# Side-chain swaps in a nanobody against a Brevundimonas protein

The starting design is a nanobody that lies against a putative restriction endonuclease domain-containing protein from an unclassified *Brevundimonas*, using all three CDR loops and part of its framework. None of these binders has been made or tested; structures and binding effects alike are predictions.

Target sequence: MEASEARDGVEEGARRFLFDFDAYERMAELGVFDDKPGRVELIEGVIVDMAPAGMEHARVNSDLLVRLHVAVAAKAIAGFDVVSNATLRIDDRNAPEPDVLVARRPADGKYYRGEDAVLVIEVSVSTQDADRKVKVPLYARAGIPELWIVMPETRSVRIYRGPRRDGQWDSEVTVQTEALQPLFAPEIEIALTEIFGR

Starting nanobody: QVQLQESGGGLVQAGGSLRLSCAVSGIFRRGPDMYWYRQAPGKQRELVAIIDRYGTITYADSAKGRFTISRDNTKNTVYLQMDNLKPEDTAVYYCNAQGGLGQYWGQGTQVTVSS

Backbone model:
């Protein structure tokens, strides 16, 4: 039996050992990842070491966080957390850390789960296109209702809606104009100038 | 186990200052994103400030200009300096850590601002 990601970069006759979430969590508890400057994620059983974010990514991420918090408060929308770089436990093989997550508060108080997520946002600078190729289908298979790929280089947001089990999305629309309206709270409007500045 | 402990709350007159601390103990991923929230009786928990793993700082509108978040990574401690306090700042203040191992909350520290 072969796992699709276990075969990349291995010698003939060997297979990549895949980790489950329990193993991943125990390694994190033991400090195995403490010296990594970026984020570490569990993706299809593989522990992925992501490069640290640059200043433009951090600024856009911070602007998104504050704009979403302000919008949720202004419209008195209850029951959702808006967080950055939080572990999203999708299943036993997948625990990404999306740049921004809007999710219902988890019952156990510790892990946001795929079924809790209402909006996932990834900030993508040009050097991170390979990461999108893995995560965009992953979020669709997880049933995430809405995904935004925020692209500072083009000052645009690609919006995915209608997730399918095969990793595709029913809708993919790029917004370059004035405002975004998330599915979980369509009364919210977030202007692109609030995300990209100026 | 990861534990968060807030301190520095108390009773203060309007116009006064307090400095809250959130000490993080246990093994946690380097420089987690650290949040301050507050919750007044009968109200929803609301954001006050964020300092992320890269040192980027975000303030809620209610805190901007009066509160300052900072972090000392050598002590694994996050601070919230609160100046020009008002009676509407009365709340339990909570720190929260995000990343790697899920999230963790402190038990909270009471801030009471008298008129």
């Amino acid at each position: 039996m072969e796992a699709s990601e276990a075969r990349d970069g291995v010698e003939e006759g060997a297979r990549r050992f895949l980790f489950d979430f329990d193993a991943y969590e125990r390694m994190a508890e033991l400090g195995v990842f403490d010296d990594k400057p970026g984020r570490v994620e569990l993706i299809e059983g593989v522990i992925v070491d992501m490069a640290p974010a640059g200043m433009e990514h951090a600024r856009v991420n911070s602007d998104l966080l504050v704009r979403l918090h302000v919008a949720v408060a202004a419209k008195a929308i209850a029951g959702f957390d808006v967080v950055s770089n939080a572990t999203l436990r999708i299943d036993d093989r997948n625990a990404p850390e999306p740049d921004v997550l809007v999710a219902r508060r988890p019952a156990d108080g510790k892990y946001y789960r795929g079924e809790d997520a209402v909006l996932v946002i990834e900030v993508s600078v040009s050097t991170q296109d390979a990461d999108r190729k893995v995560k965009v289908p992953l979020y669709a298979r997880a049933g995430i209702p809405e995904l935004w790929i925020v692209m500072p280089e083009t000052r645009s947001v690609r919006i995915y809606r209608g997730p399918r089990r095969d990793g595709q999305w029913d809708s993919e629309v790029t917004v370059q104009t004035e405002a975004l309206q998330p599915l979980f709270a369509p009364e919210i409007e977030i202007a692109l100038t609030e995300i990209f500045g100026r | 186990q990861v534990q968060l402990q807030e301190s520095g709350g108390g009773l203060v007159q309007a116009g006064g200052s307090l400095r809250l601390s959130c000490a993080v103990s246990g093994i946690f991923r380097r420089g987690p994103d650290m949040y301050w929230y507050r919750q007044a009786p009968g109200k929803q928990r609301e954001l006050v400030a964020i300092i992320d793993r890269y040192g980027t700082i975000t303030y809620a509108d209610s805190a901007k200009g009066r509160f300052t978040i900072s972090r000392d990574n050598t002590k694994n401690t996050v601070y919230l300096q609160m100046d020009n306090l008002k009676p509407e700042d009365t709340a339990v203040y909570y720190c929260n850590a995000q990343g790697g191992l899920g999230q963790y909350w402190g038990q909270g520290t009471q801030v009471t601002v008298s008129s």

Numbering runs sequentially along each chain, not by an antibody scheme. The binder's CDR1 reaches target Gly38 and the stretch from Val83 to Asn85. CDR2 meets the target helix carrying Ser62 and Val66, while CDR3 spans target Glu25, Thr87 and Lys110. Each variant is built on and compared with the template, the best design so far.

## Asp33Asn

Binder Asp33, in CDR1, hydrogen-bonds to target Asn85. With asparagine here, predicted affinity is far lower. Asn33 only grazes target Ser84 and Asn85, and binder Tyr35 and Arg53 lose polar contacts too. The carboxylate probably organizes a network that the neutral amide cannot sustain.

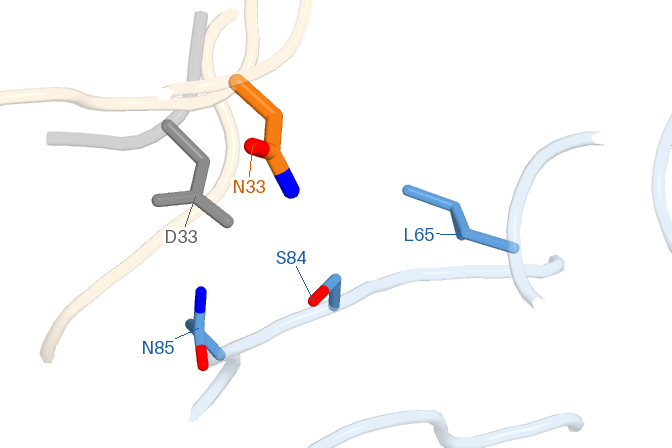
Asp33Asn, with the old side chain gray, the new one orange, and target Leu65, Ser84 and Asn85 blue. Only one of the repeated predictions is pictured each time, with dashes for its possible hydrogen bonds; the description keeps to bonds found in a majority of the models.

## Phe28Ile + Gly100His

Binder Phe28 in CDR1 brushes target Asp34, and Gly100 in CDR3 bonds through its backbone to target Thr87. The pair is predicted to be helpful and becomes the template.

Ile28 has no lasting contact. His100 keeps the backbone bond, hydrogen-bonds to target Tyr24 and Glu97, and rests against Val40. Binder Arg29 also gains contacts. A ring that both donates and accepts hydrogen bonds plausibly suits this site, though neither swap is tested alone.

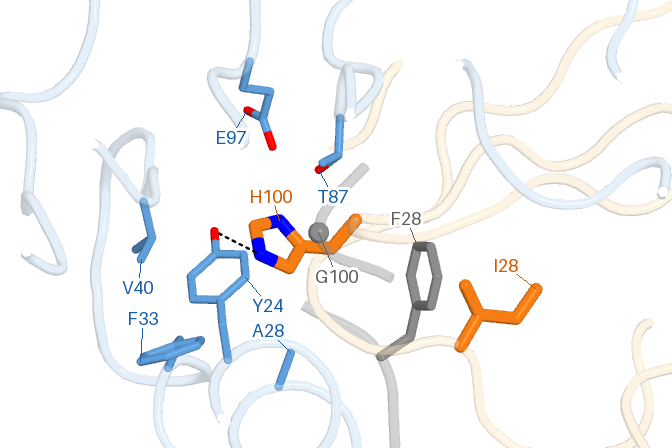
Phe28Ile + Gly100His with target Tyr24, Val40, Thr87 and Glu97.

## Arg29Leu

In CDR1, Arg29 touches target Glu29 and Gly31 and forms a salt bridge with Asp34. Leucine is predicted to be harmless but no improvement, so the template stays. Leu29 finds no steady partner and binder Arg30 loses some contacts, while binder Ile28, Tyr54 and Thr56 gain others. Arg29's interactions appear replaceable.

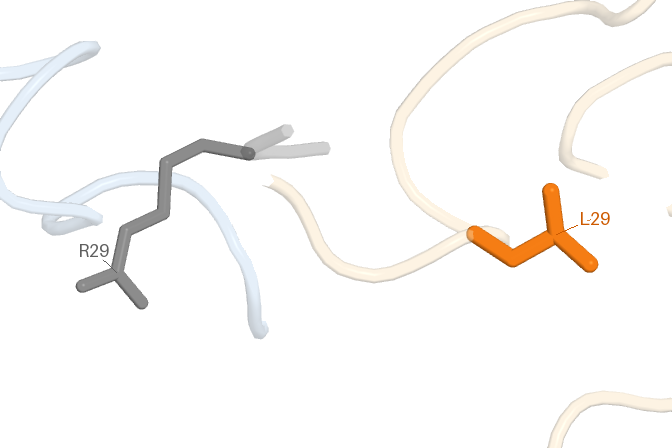
Arg29Leu, with the old binder laid onto the new pose and no target residue near enough to draw.

## Arg53Leu + Leu101Ala

Arg53 in CDR2 bonds to the backbone of target Asn85, and Leu101 in CDR3 nestles among target Phe21, Tyr24, Glu25, Ala28 and Thr87. This variant ranks lower. Leu53 leans on target Arg39, and Ala101 makes only a backbone bond to target Tyr111. Lost nonpolar contact at 101 is a likely cost, but the two effects cannot be separated.

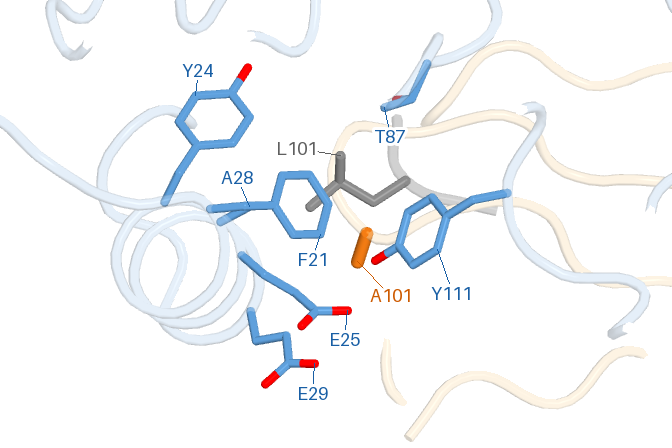
Leu101Ala with target Phe21, Tyr24, Glu25, Ala28 and Tyr111.

## Gly102Pro

Gly102 in CDR3 lightly contacts target Lys110 and Tyr111. Proline is predicted to destabilize the complex strongly. It sits more snugly against both residues, so the contacts do not explain the drop. The loop may need a backbone shape that glycine allows and proline forbids.

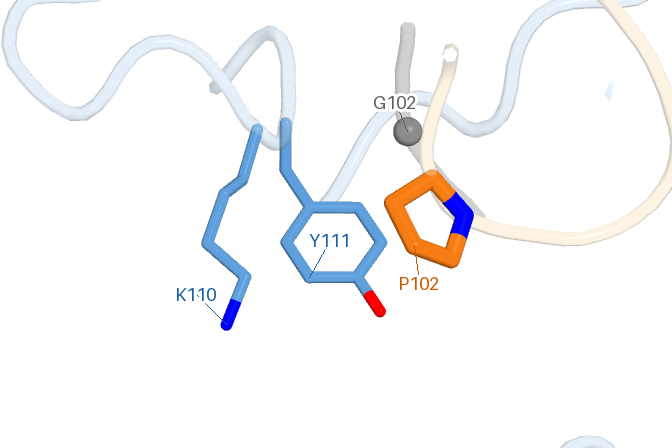
Gly102Pro beside target Lys110 and Tyr111.

## Leu101Val

This swap shortens the binder leucine lying against target Thr87 and the helix from Phe21 to Ala28. Predicted affinity is lower. Val101 retains target Tyr24, Glu25 and Ala28 and adds Tyr111, but misses Phe21 and Thr87. Leucine's reach seems to matter along with its hydrophobicity.

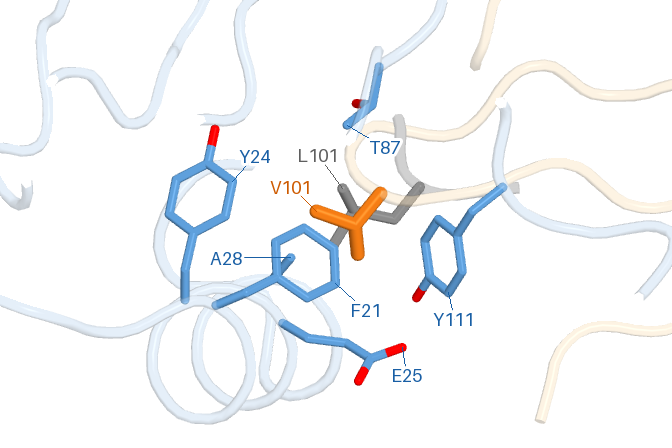
Leu101Val with target Phe21, Tyr24, Glu25, Ala28, Thr87 and Tyr111.

## Arg53Asn + Gln98Leu

Binder Arg53 bonds to the target's Asn85 backbone, while Gln98 in CDR3 rests on target Ala86. Together the swaps are predicted to be very harmful. Leu98 keeps that contact, but Asn53 merely skims target Pro37. Losing arginine's length and charge may be responsible, although losing the polar group at 98 could also contribute.

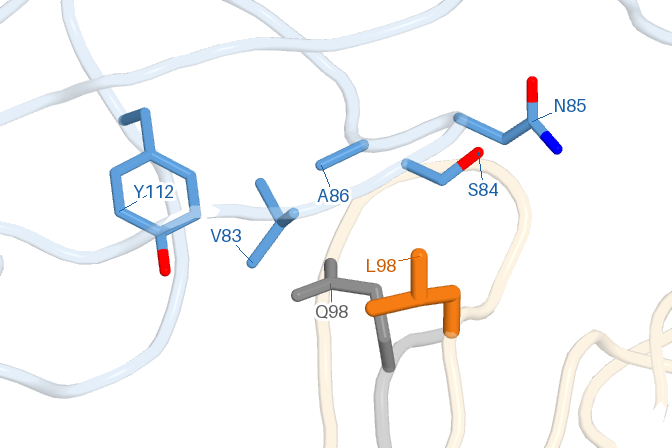
Gln98Leu with target Val83, Asn85, Ala86 and Tyr112.

## Arg30Asn

Arg30 in CDR1 hydrogen-bonds to the target backbone at Phe33, Lys36 and Gly38. The asparagine variant ranks far lower. Only the Phe33 bond survives. Arginine's long, charged side chain can reach several backbone carbonyls at once, which a short amide probably cannot do here.

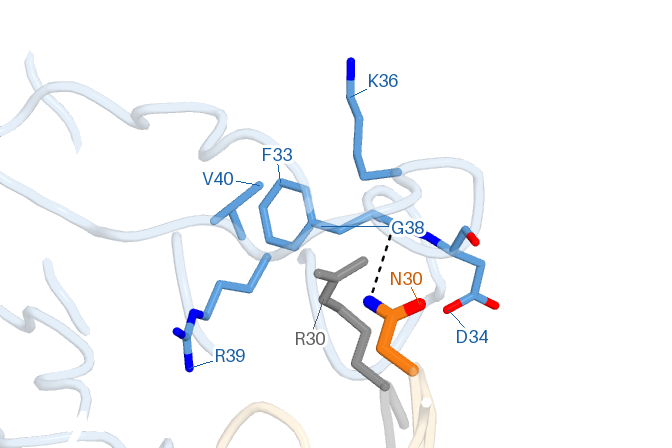
Arg30Asn with target Phe33, Lys36, Gly38 and Val40.

## Tyr35Trp + Tyr54Phe

Tyr35 in CDR1 bonds to the backbone of target Ser84; Tyr54 in CDR2 sits loosely by target Pro37 to Arg39 and Asn85. The pair is predicted to destabilize the complex. Trp35 contacts target Leu65, His69 and Val83 but gives up the bond, and Phe54 meets target Pro37 and Gly38. The added packing may not repay the loss of both hydroxyls.

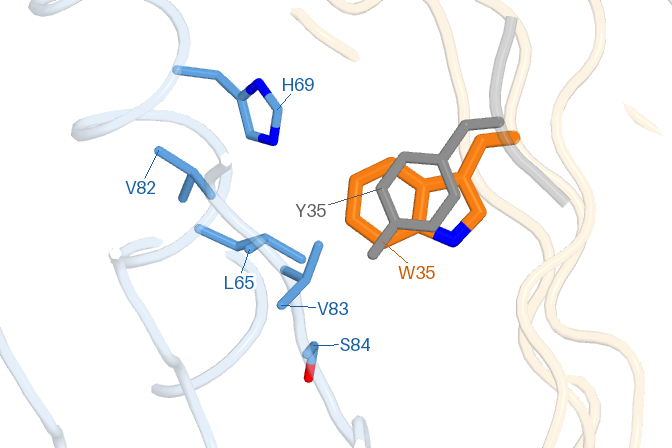
Tyr35Trp with target Leu65, His69, Val83 and Ser84.

## Thr58Asn

Thr58 in CDR2 hydrogen-bonds to target Ser62 and lies against Val66. Asparagine is predicted to stabilize the complex, and it joins Ile28 and His100 in the template. Asn58 keeps both contacts and adds bonds to the target's Ser62 backbone and Asp63. Its longer side chain, ending in a donor and an acceptor, likely matches this polar helix surface better.

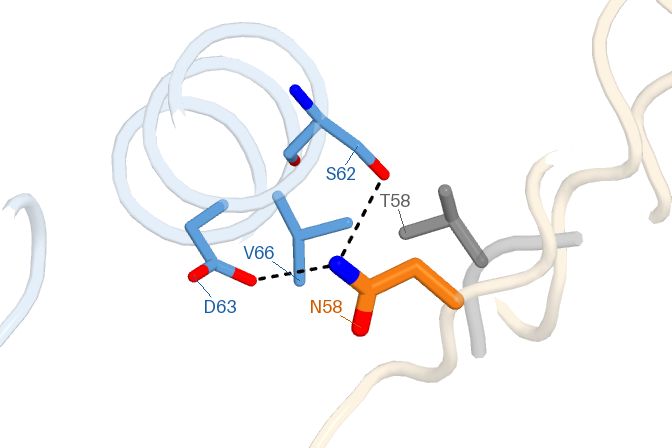
Thr58Asn with target Ser62, Asp63 and Val66.

## Arg53Asn + Leu101Ser

In this template, Arg53 touches target Asn85 and forms a salt bridge with Glu97, while binder Leu101 contacts target Phe21, Glu25 and Thr87. Predicted affinity falls sharply. Asn53 has no stable partner, and Ser101 only grazes target Lys110 and Tyr111. Removing a charge pair and a hydrophobic anchor together probably accounts for the fall.

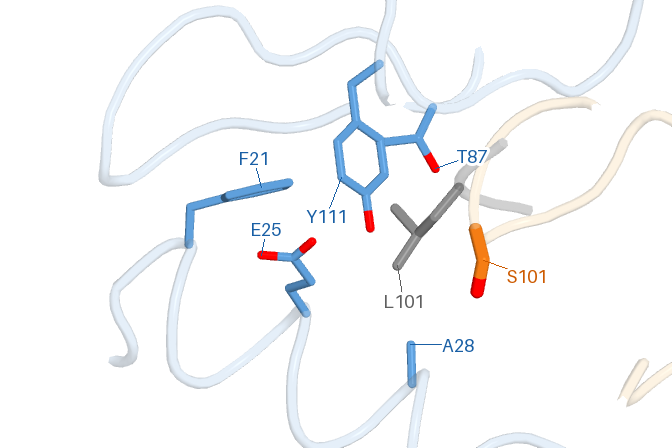
Leu101Ser with target Phe21, Glu25, Thr87 and Tyr111.

## Asn58Asp

Binder Asn58 bonds to target Ser62 and Asp63 and touches Val66. Aspartate ranks far lower. The pose shifts, leaving Asp58 against target Val66 and Val70 without those hydrogen bonds. Despite its similar shape, aspartate lacks the amide's donor group and is probably repelled by target Asp63.

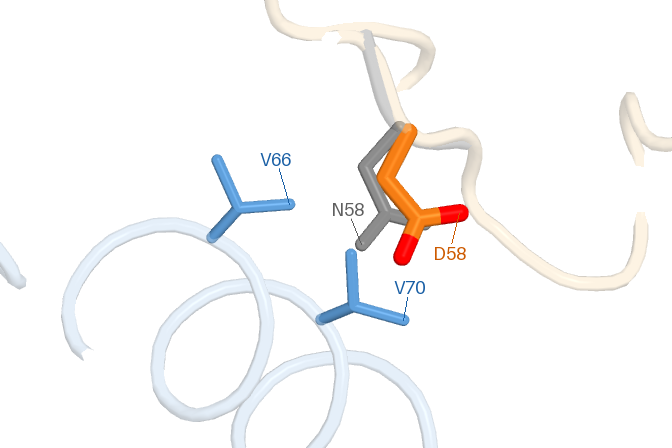
Asn58Asp with target Val66 and Val70, the old binder laid onto the new pose.

## Arg53Gly + Leu101Lys

These swaps replace the binder arginine paired with target Glu97 and the leucine beside target Phe21. The combination is predicted to be strongly harmful. The nanobody shifts, Gly53 holds no steady contact, and Lys101 touches target Ala28 and pairs with Asp34. That new salt bridge apparently cannot replace the original interactions.

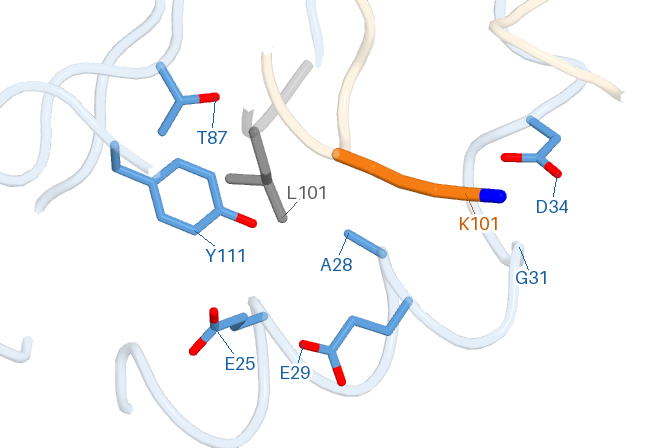
Leu101Lys with target Glu25, Ala28, Asp34 and Thr87.

## Arg30Tyr + His100Asp

Binder Arg30 grips the target backbone at Phe33, Lys36 and Gly38, and binder His100 bonds to target Tyr24, Thr87 and Glu97. The variant ranks far below the template. The prediction cannot place it reliably, so its contacts are unknown. Plausibly, tyrosine cannot reproduce arginine's bonds and aspartate repels target Glu97, but neither effect is isolated.

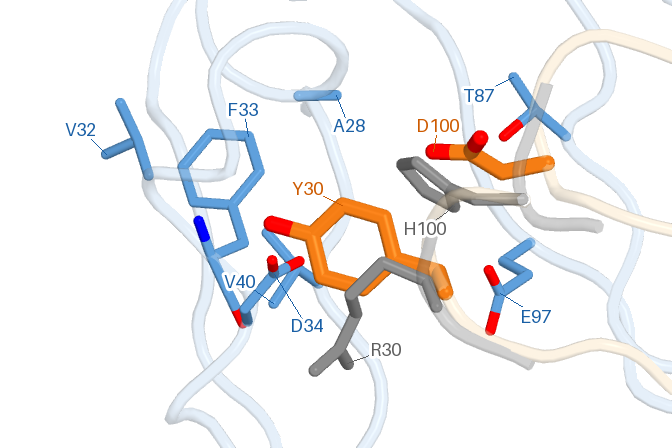
Arg30Tyr + His100Asp laid onto the earlier pose, with target Phe33, Val40, Thr87 and Glu97.

## Tyr35Trp + Tyr54Phe with Asn58

Binder Tyr35 now rests on target Leu65, and binder Tyr54 remains loosely placed near target Pro37. On this template, the pair gives much lower predicted affinity. Trp35 contacts target Leu65 and His69, Phe54 hardly reaches target Pro37, and binder Arg53 leaves target Asn85. Tyr35 has no hydrogen bond to lose here, so tryptophan's bulk or the change at 54 may better explain the drop on both templates.

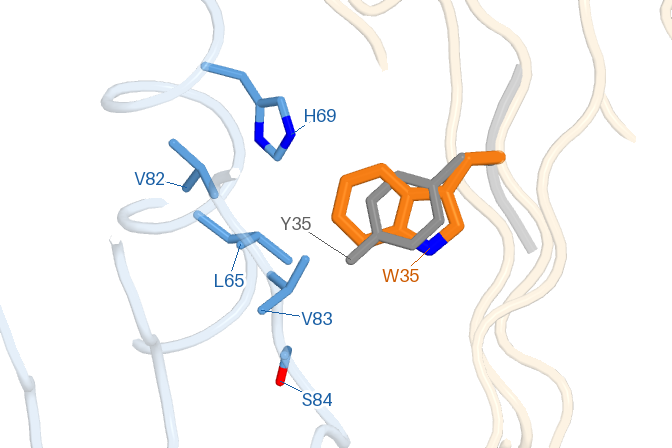
Tyr35Trp with target Leu65, His69, Val82 and Val83.

## The resulting design

The best design carries Phe28Ile + Thr58Asn + Gly100His and ranks far higher than the start.

Final nanobody: QVQLQESGGGLVQAGGSLRLSCAVSGIIRRGPDMYWYRQAPGKQRELVAIIDRYGTINYADSAKGRFTISRDNTKNTVYLQMDNLKPEDTAVYYCNAQGHLGQYWGQGTQVTVSS

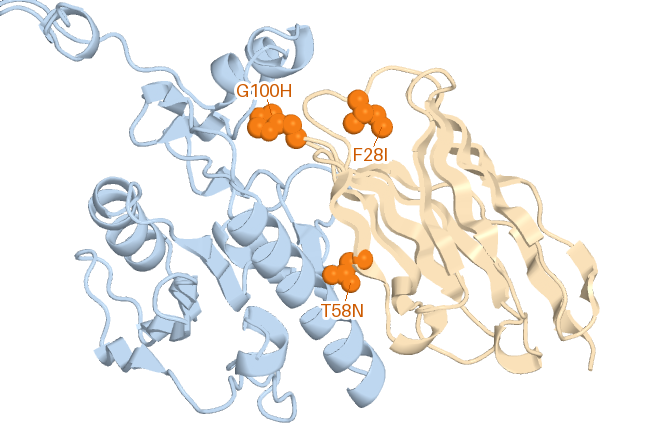
The final complex, with the target pale blue, the binder pale orange and the changed side chains as orange spheres.

## What this target wants

The predictions favor side chains that make several hydrogen bonds at once: binder Arg30 at the target backbone around Gly38, Asn58 at target Ser62 and Asp63, and probably His100, introduced only alongside Ile28, at target Tyr24, Thr87 and Glu97. They also favor acidic Asp33 facing target Asn85, leucine at binder position 101 to reach target Phe21, and glycine over proline at 102. Binder Arg53, near target Glu97, and the tyrosines at 35 and 54 look worth keeping, though they change only in paired swaps. Binder position 29 tolerates leucine.

The predictions disfavor negative charge beside target Asp63, shorter side chains at binder positions 30 and 101, and removal of the charge at 33. Aspartate and asparagine are not interchangeable here: the modelled interface prefers the acid at binder position 33 and the amide at 58.